# Antibody Fv variants against a Myxococcota HMA domain-containing protein

The target is an HMA domain-containing protein from Myxococcota: MRAPPPRLRIREENDTMTESTNRETRLRVTGMTCMSCVRHVDHALRDLDGVAAVQVRLREGEALVEHDPARATVDEMIAALRDAGYDAAAA

The starting Fv, numbered sequentially along each chain: VH: EVQLVQSGAEVKKPGASVKVSCKASGYTLTTYIMHWVRQAPGQGLEWIGGIDLKFDLTVYRRKFQGRVTMTADTSTSTVYMELSSLRSEDTAVYYCARGADNDSLDVWGQGTLVTVSS VL: DVQVTQSPSSLSASVGDRVTITCRSSQSLQNVFGKNQLSWYLHKPGKAPQLLIYEASNRASGVPDRFSGSGSGTDFTLTISSLQPEDFATYYCMQSFADPGTFGQGTKVEIK

Structure prediction before any mutation:
Amino acid sequence: MRAPPPRLRIREENDTMTESTNRETRLRVTGMTCMSCVRHVDHALRDLDGVAAVQVRLREGEALVEHDPARATVDEMIAALRDAGYDAAAA
Amino acid sequence: EVQLVQSGAEVKKPGASVKVSCKASGYTLTTYIMHWVRQAPGQGLEWIGGIDLKFDLTVYRRKFQGRVTMTADTSTSTVYMELSSLRSEDTAVYYCARGADNDSLDVWGQGTLVTVSS
Amino acid sequence: DVQVTQSPSSLSASVGDRVTITCRSSQSLQNVFGKNQLSWYLHKPGKAPQLLIYEASNRASGVPDRFSGSGSGTDFTLTISSLQPEDFATYYCMQSFADPGTFGQGTKVEIK
């Protein structure tokens, strides 16, 4: 079952309205030439503390990441992808 | 122990369909991509396609596009490959194979002979 | 599609011989960070293929050290340093750099 894309979490329950500290960051990812690359990119990003959700878009060459930027910065996410063999940049 | 056990041999007529099953044990089916590979008599190995259940993704080799469908039943830990509009040149041994994290095919099923004859 | 071509298509050898099989790709199999997505398999009639080498040069678990892989980019080699009776089989390289994955035509190693 495919999870829906992550989004910035804003609580919509009537009890309490709290703004999430998480952001949705779009990364452009180079080197995803095969179906297994989706697994590798997803895994590399989810291993970071502070990443809540990941959606990899193979054909678009992108990853959408829901993360707490105080715990997992964009630079750290890019570094994790490079360690996994994929060049990446903020879109 | 990781094992892939396939369904038994099939004999089909041209124009029919065949559905081969591959039951996985010793690991969670959604953890790895399942690939399908065939070998026709006297020929080499030919990749057919793969299915990634975690990401709801299938990829088929172009020559099979439109004739092949890969599905799974996670409750029985089983992947299926269905090939339709069978021709005599589809006679082959069909294998399922698990894609490892390093992108190799590290565990293979025993193979299923499909014979297409009139 | 990425094509991989093996050479030779067959060879005859004696137990104890050094055997070399080559695989050439129509494009580089090296990803952005230098890993070569090329694997080698052994296949005997009536049996499932067996993984020997992954990422061009790493032996799979349980594979004897007489098997070694080398090469980078477009040119790859499988070497069997001292052929054993159980090594008479057909060998295939496979690229997994880009979909669709593709196999070489195979190299049949026969007893002389």
């Amino acid at each position: 079952m495919r999870a829906p894309p992550p989004r910035l979490r804003i609580r919509e329950e009537n009890d309490t309205m709290t703004e999430s500290t998480n952001r949705e960051t779009r990364l452009r990812v180079t080197g995803m030439t095969c179906m297994s690359c989706v697994r590798h990119v997803d895994h590399a990003l989810r291993d970071l503390d502070g990443v809540a959700a990941v959606q990899v878009r193979l054909r678009e060459g992108e990853a959408l990441v829901e993360h707490d930027p105080a715990r997992a910065t964009v630079d750290e996410m890019i570094a994790a992808l490079r360690d996994a063999g994929y060049d990446a940049a903020a879109a | 122990e990781v094992q892939l056990v396939q369904s038994g041999a099939e004999v089909k007529k041209p124009g029919a369909s065949v559905k081969v099953s591959c039951k996985a044990s010793g690991y969670t089916l959604t953890t790895y991509i399942m690939h399908w590979v065939r070998q026709a008599p006297g020929q080499g190995l030919e990749w057919i396609g793969g299915i990634d259940l975690k990401f709801d993704l299938t990829v088929y080799r172009r020559k099979f596009q439109g004739r092949v469908t890969m599905t799974a039943d996670t409750s029985t830990s089983t992947v299926y490959m269905e090939l339709s509009s069978l021709r005599s040149e589809d006679t082959a041994v069909y294998y399922c194979a698990r894609g490892a994290d390093n992108d190799s095919l590290d565990v293979w099923g025993q193979g299923t002979l499909v014979t297409v004859s009139s | 599609d990425v094509q991989v071509t093996q050479s030779p298509s067959s060879l005859s050898a004696s137990v104890g011989d050094r055997v070399t099989i080559t695989c050439r790709s129509s494009q580089s199999l090296q990803n952005v960070f230098g890993k070569n997505q090329l694997s080698w398999y052994l296949h005997k009639p009536g049996k499932a293929p067996q993984l020997l080498i992954y990422e061009a040069s790493n032996r799979a678990s349980g594979v004897p050290d007489r098997f070694s892989g080398s090469g980078s980019g477009t040119d790859f080699t499988l070497t069997i340093s001292s052929l054993q009776p159980e090594d008479f089989a057909t060998y295939y390289c496979m690229q997994s750099f880009a979909d669709p994955g593709t196999f070489g035509q195979g190299t049949k190693v026969e007893i002389k």

All structures and binding effects here are computed, not measured.

1. The first step combines heavy-chain F55Y and light-chain A98S. F55, in CDR-H2, rests against the target's helical V38, R39 and D42, while A98, in CDR-L3, grazes target T33 and C34. The change seems to do nothing for predicted binding, so the start remains the running best. Tyrosine keeps the packing and adds a hydrogen bond to D42, apparently of little value, and serine stays at the margin.

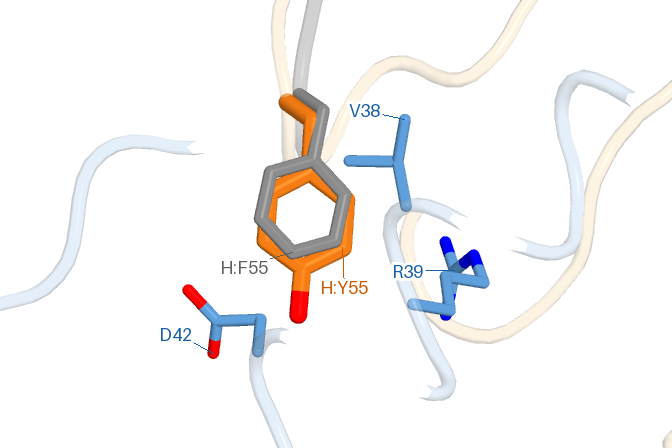
Heavy-chain F55Y, with the old side chain gray, the new one orange and target V38, R39 and D42 blue. Only one of the repeated predictions is pictured each time, with dashes for its possible hydrogen bonds; the text follows the consensus of the predictions, so the two can differ.

2. Heavy-chain F55L puts leucine in place of the same ring. Scored against the target, the variant shows about the same predicted affinity and is not kept. Leucine still reaches target V38, R39 and D42, so an aromatic ring seems unnecessary. Heavy-chain K54 now lies near the like-charged R39, at no evident cost.

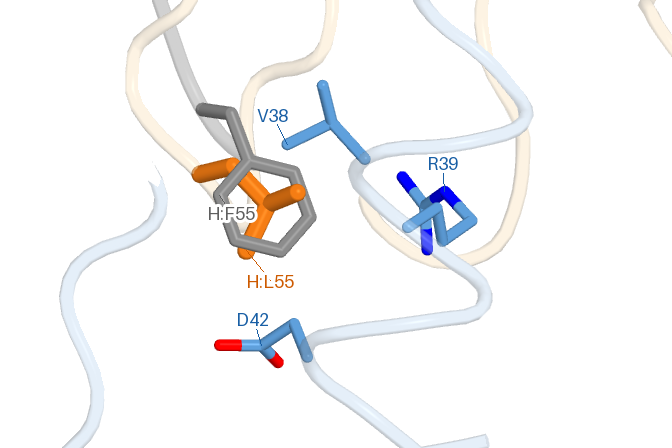
Heavy-chain F55L beside target V38, R39 and D42.

3. The binder is altered by heavy-chain F55W, enlarging the ring that lies on target V38, R39 and D42. Its modelled grip is thereby loosened. Tryptophan holds V38 and D42 but loses R39, probably because it is too bulky to settle in the same place.

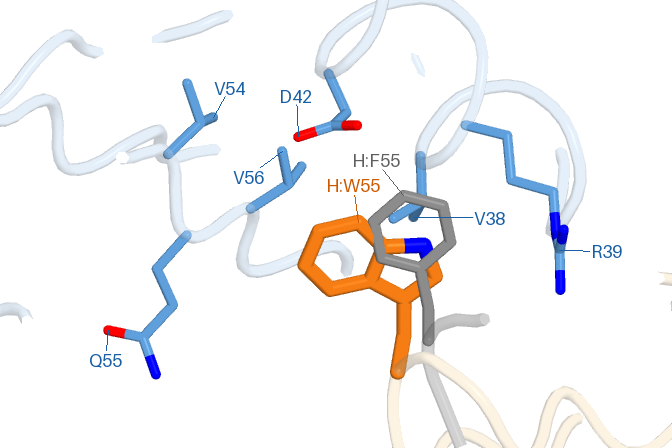
Heavy-chain F55W with target V38, R39, D42 and V54 to V56.

4. Heavy-chain I33T comes with light-chain D99N. I33, in CDR-H1, covers target M35, S36 and R39, while D99, in CDR-L3, touches target C34 and hydrogen-bonds to the backbone of T33 and M35. Bottom line on the pair: far poorer predicted binding. The variant cannot be placed reliably on the target. Lost hydrophobic surface or lost charge could be responsible, but this step cannot separate them.

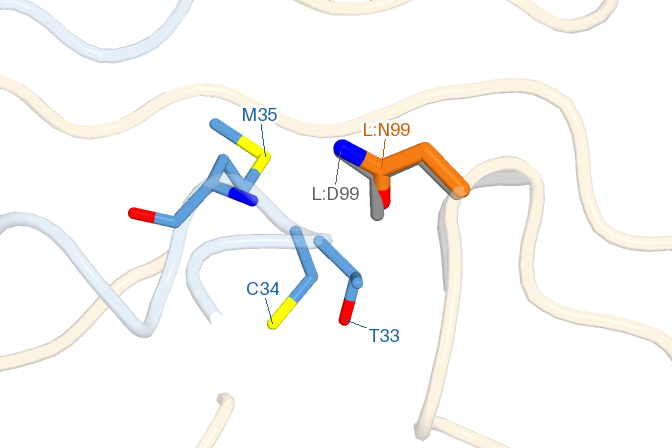
Light-chain D99N, laid onto the earlier design's pose, with target T33, C34 and M35.

5. Light-chain D99E lengthens the acid that meets target T33, C34 and M35. Our model estimates that binding hardly changes, and D99 stays. The pose shifts, yet glutamate preserves the hydrogen bonds and leans on M35 as well as C34, which may explain the tolerance.

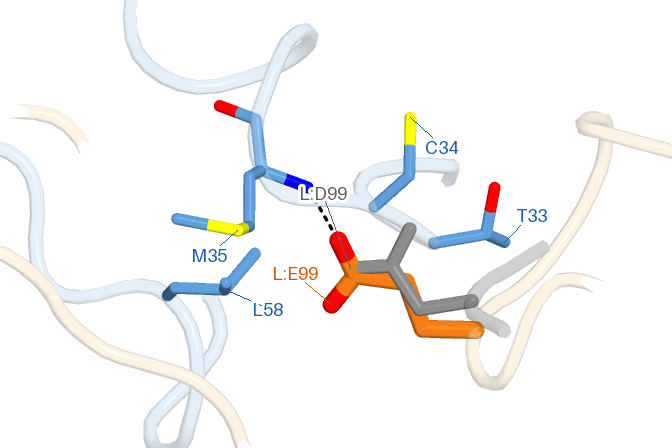
Light-chain D99E with target T33, C34, M35 and L58.

6. Heavy-chain T30E and Y32H both fall in CDR-H1, where T30 bonds to target R39 through backbone and Y32 only brushes it. The change seems to help predicted binding, and both replacements enter the running best. The contacts are unchanged and do not explain the gain, though a new negative charge near R39 could contribute.

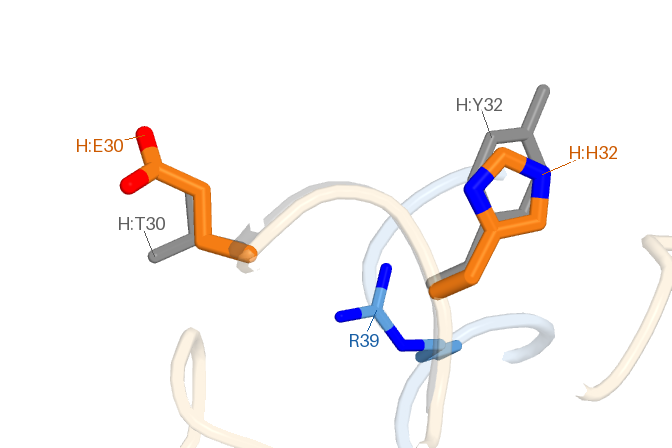
Heavy-chain T30E and Y32H beside target R39.

7. Heavy-chain E30D shortens the acid by target R39, and heavy-chain I33Q replaces the isoleucine over target M35, S36 and R39. Scored against the target, the variant shows a loss in predicted affinity. D30 keeps the backbone bond, while Q33 hydrogen-bonds to S36 and the M35 backbone but leaves R39. Polar bonds may be a poor trade for hydrophobic packing here, although neither replacement is tested alone.

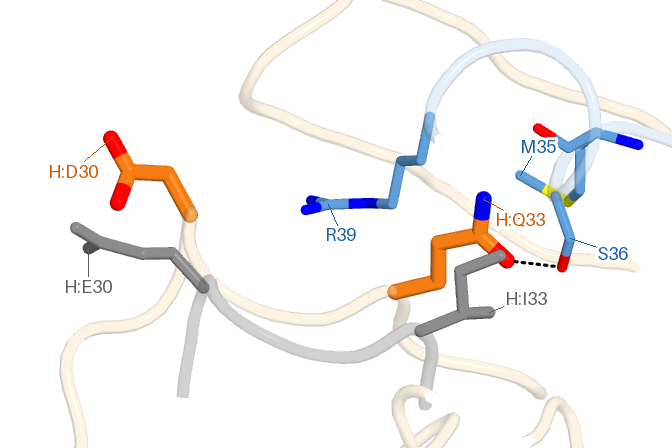
Heavy-chain I33Q and E30D with target M35, S36 and R39.

8. The binder is altered by heavy-chain H32W, at a position that scarcely meets target R39. Its computed grip is thereby weakened. Tryptophan makes just as little contact, so the interface offers no explanation. Its bulk may disturb the loop.

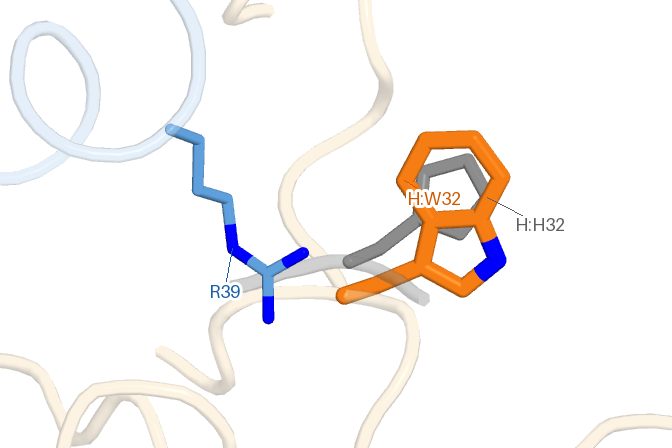
Heavy-chain H32W beside target R39.

9. Heavy-chain G50L adds a side chain in CDR-H2, where glycine lies just within reach of target M35. Bottom line on G50L: much poorer predicted binding. No dependable pose emerges. Leucine plausibly crowds the space that M35 occupies among heavy-chain I33, L57 and V59.

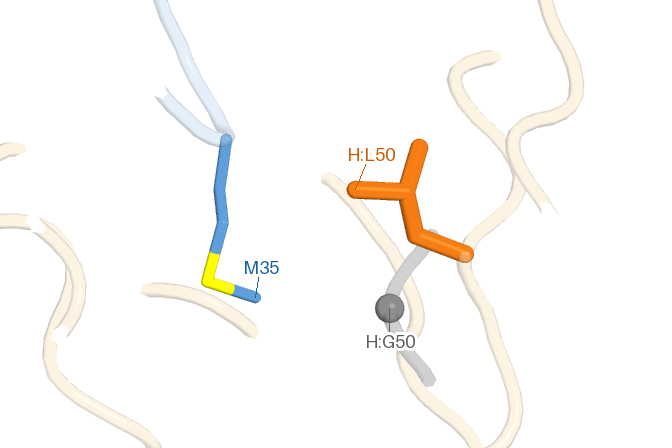
Heavy-chain G50L beside target M35.

10. Heavy-chain F55K puts a positive charge where the ring meets target V38, R39 and D42. Our model estimates that this greatly diminishes binding. Lysine retains those contacts and forms a salt bridge with D42, but it also approaches target R46. Repulsion and the loss of a hydrophobic group probably outweigh the bridge.

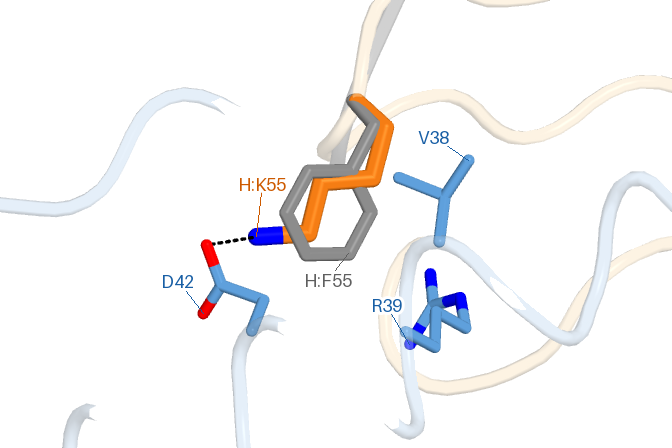
Heavy-chain F55K with target V38, R39 and D42.

11. Heavy-chain D103H replaces a CDR-H3 aspartate that hydrogen-bonds to target S36 and H40. The change seems to make little difference to predicted binding and is not kept. Histidine bonds to H40 and rests against S36, suggesting that polar contact matters more here than negative charge.

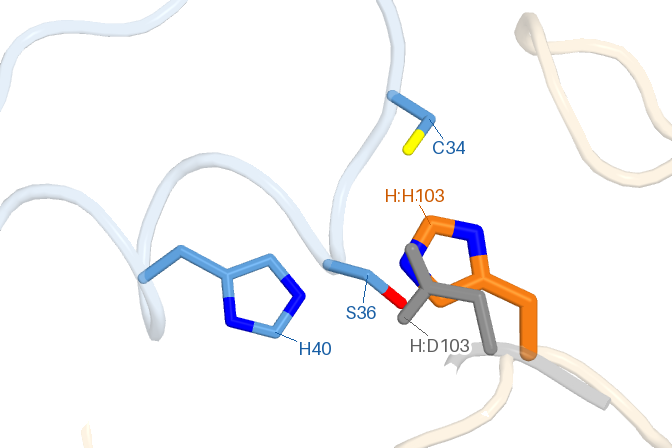
Heavy-chain D103H with target C34, S36 and H40.

12. Light-chain F33L and D99G come together. F33, in CDR-L1, lies across target R82 to G85, and D99 engages target T33 to M35. Scored against the target, the variant shows lower predicted affinity. Leucine touches only D83, and glycine keeps only the backbone bond to T33. Both sites lose contact, so either could account for the drop.

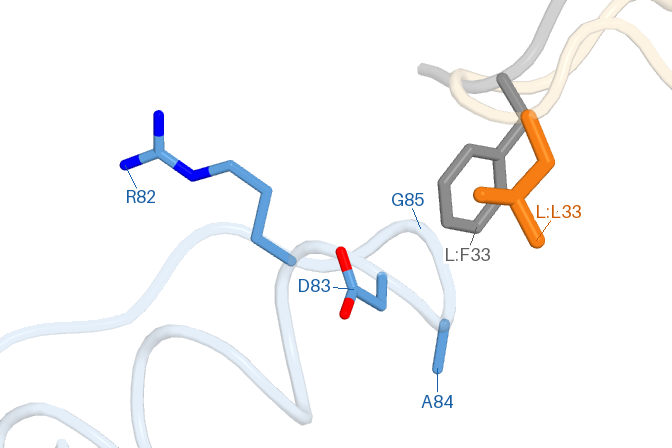
Light-chain F33L with target R82, D83, A84 and G85.

13. The binder is altered by light-chain N31R, at a CDR-L1 position with no consistent target contact. Its modelled grip is thereby greatly tightened, and R31 joins the running best. Arginine hydrogen-bonds to target T33 and the G31 backbone and lies against G85 and Y86. Neighbouring light-chain V32 gains a backbone bond to G85 and contact with Y86, and heavy-chain L57 reaches target V38. The long side chain seems to bridge two target loops that asparagine cannot reach.

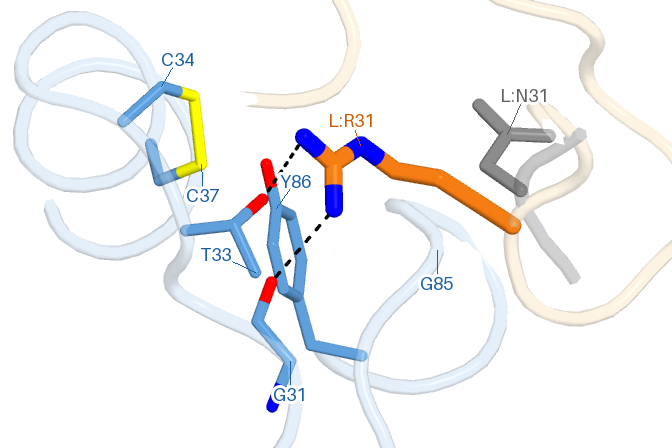
Light-chain N31R with target G31, T33, C34, C37, G85 and Y86.

14. Heavy-chain H32Y restores tyrosine where histidine skims target R39. Bottom line on H32Y: predicted binding essentially unaffected, so H32 stays. Tyrosine is equally peripheral. This hints that T30E supplies the gain in step 6, although the background now differs.

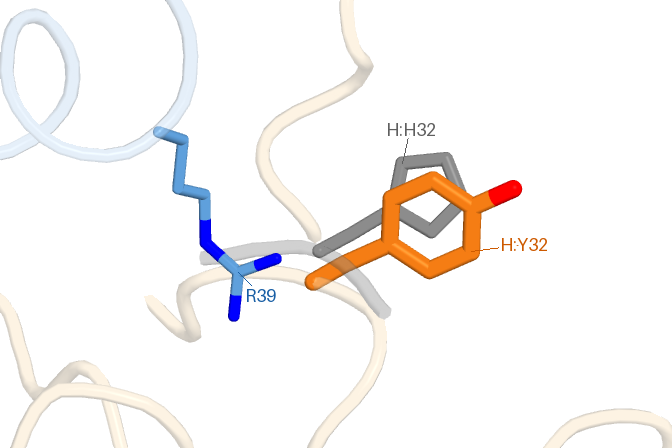
Heavy-chain H32Y beside target R39.

15. Light-chain F97M replaces a CDR-L3 residue that presses on target T33 and bonds to it through backbone. Our model estimates that binding stays about level, and F97 remains. Methionine keeps the bond but not the packing. Light-chain R31 loses its bond to T33, and light-chain V32 trades its G85 bond and Y86 contact for target R82. The contacts do not explain why these losses cost so little.

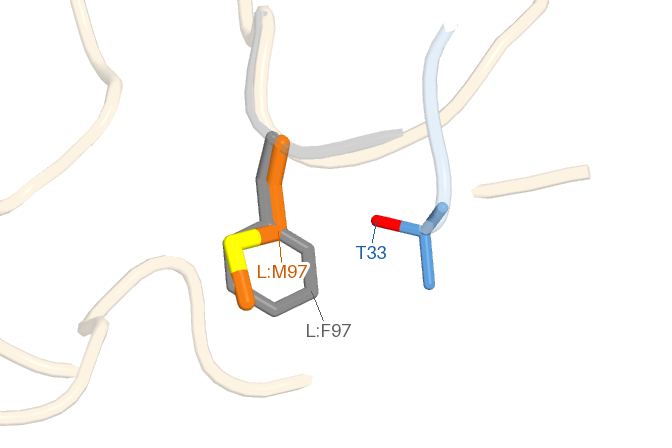
Light-chain F97M beside target T33.

16. Heavy-chain D103G removes the side chain that bonds to target S36 and H40. The change seems to hurt predicted binding. Glycine makes no lasting contact, and a new backbone bond between heavy-chain D101 and target H40 apparently fails to compensate. Together with step 11, this suggests that the position needs a side chain able to reach the helix.

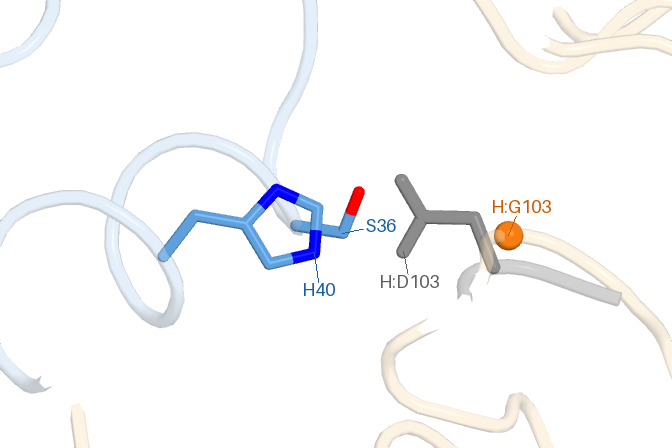
Heavy-chain D103G with target S36 and H40.

17. Light-chain F33N puts a small amide in place of the ring, which now rests on target R82 and D83. Scored against the target, the variant shows a gain in predicted affinity and becomes the running best. Asparagine hydrogen-bonds to the backbone of D83 and A84 and fits against D83 to G85, although light-chain V32 loses its bond to G85. Backbone groups at the end of a helix often lack partners, which may favor an amide over a ring.

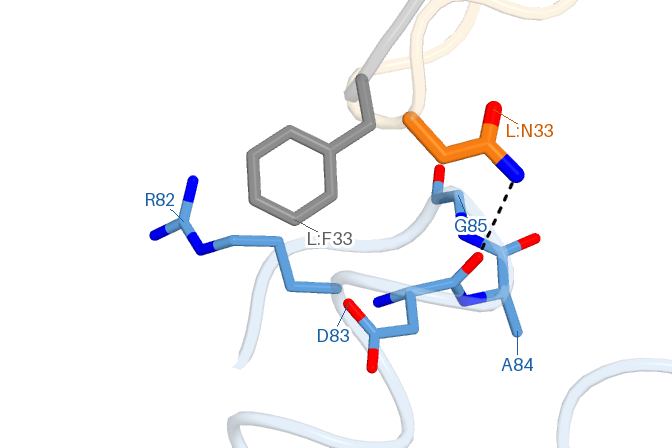
Light-chain F33N with target R82, D83, A84 and G85.

The best design overall carries heavy-chain T30E and Y32H with light-chain N31R and F33N. Its interface is confidently modelled, and it is predicted to bind far better than the start.

Its sequence: VH: EVQLVQSGAEVKKPGASVKVSCKASGYTLETHIMHWVRQAPGQGLEWIGGIDLKFDLTVYRRKFQGRVTMTADTSTSTVYMELSSLRSEDTAVYYCARGADNDSLDVWGQGTLVTVSS VL: DVQVTQSPSSLSASVGDRVTITCRSSQSLQRVNGKNQLSWYLHKPGKAPQLLIYEASNRASGVPDRFSGSGSGTDFTLTISSLQPEDFATYYCMQSFADPGTFGQGTKVEIK

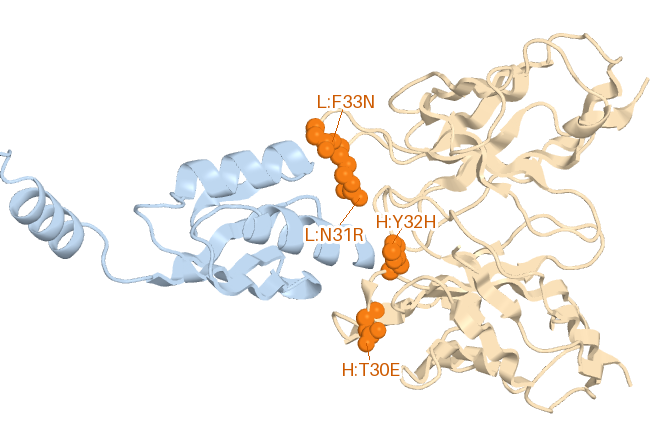
The final complex, with the target pale blue, the binder pale orange and side chains that differ from the start as orange spheres.

Along the target helix from M35 to D42, the predictions favor hydrophobic packing with polar partners alongside. Heavy-chain I33, L57 and V59 surround target M35, with heavy-chain G50 apparently leaving it room. Heavy-chain position 55 suits phenylalanine, tyrosine or leucine. Target R39 takes a salt bridge from heavy-chain D52 and backbone bonds from E30 and T31, while aspartate or histidine at heavy-chain 103 serves target S36 and H40.

At the target's loops and the adjoining helix end, the predictions favor hydrogen bonds to backbone, from arginine at light-chain 31, asparagine at 33 and either acid at 99. Light-chain 97 accepts phenylalanine or methionine.

In the heavy chain, they disfavor bulk at 50, lysine at 55, tryptophan at 32 or 55, and glycine at 103. Polar replacements for heavy-chain I33 and removal of the acid at light-chain 99 also look risky, though both appear only in paired replacements.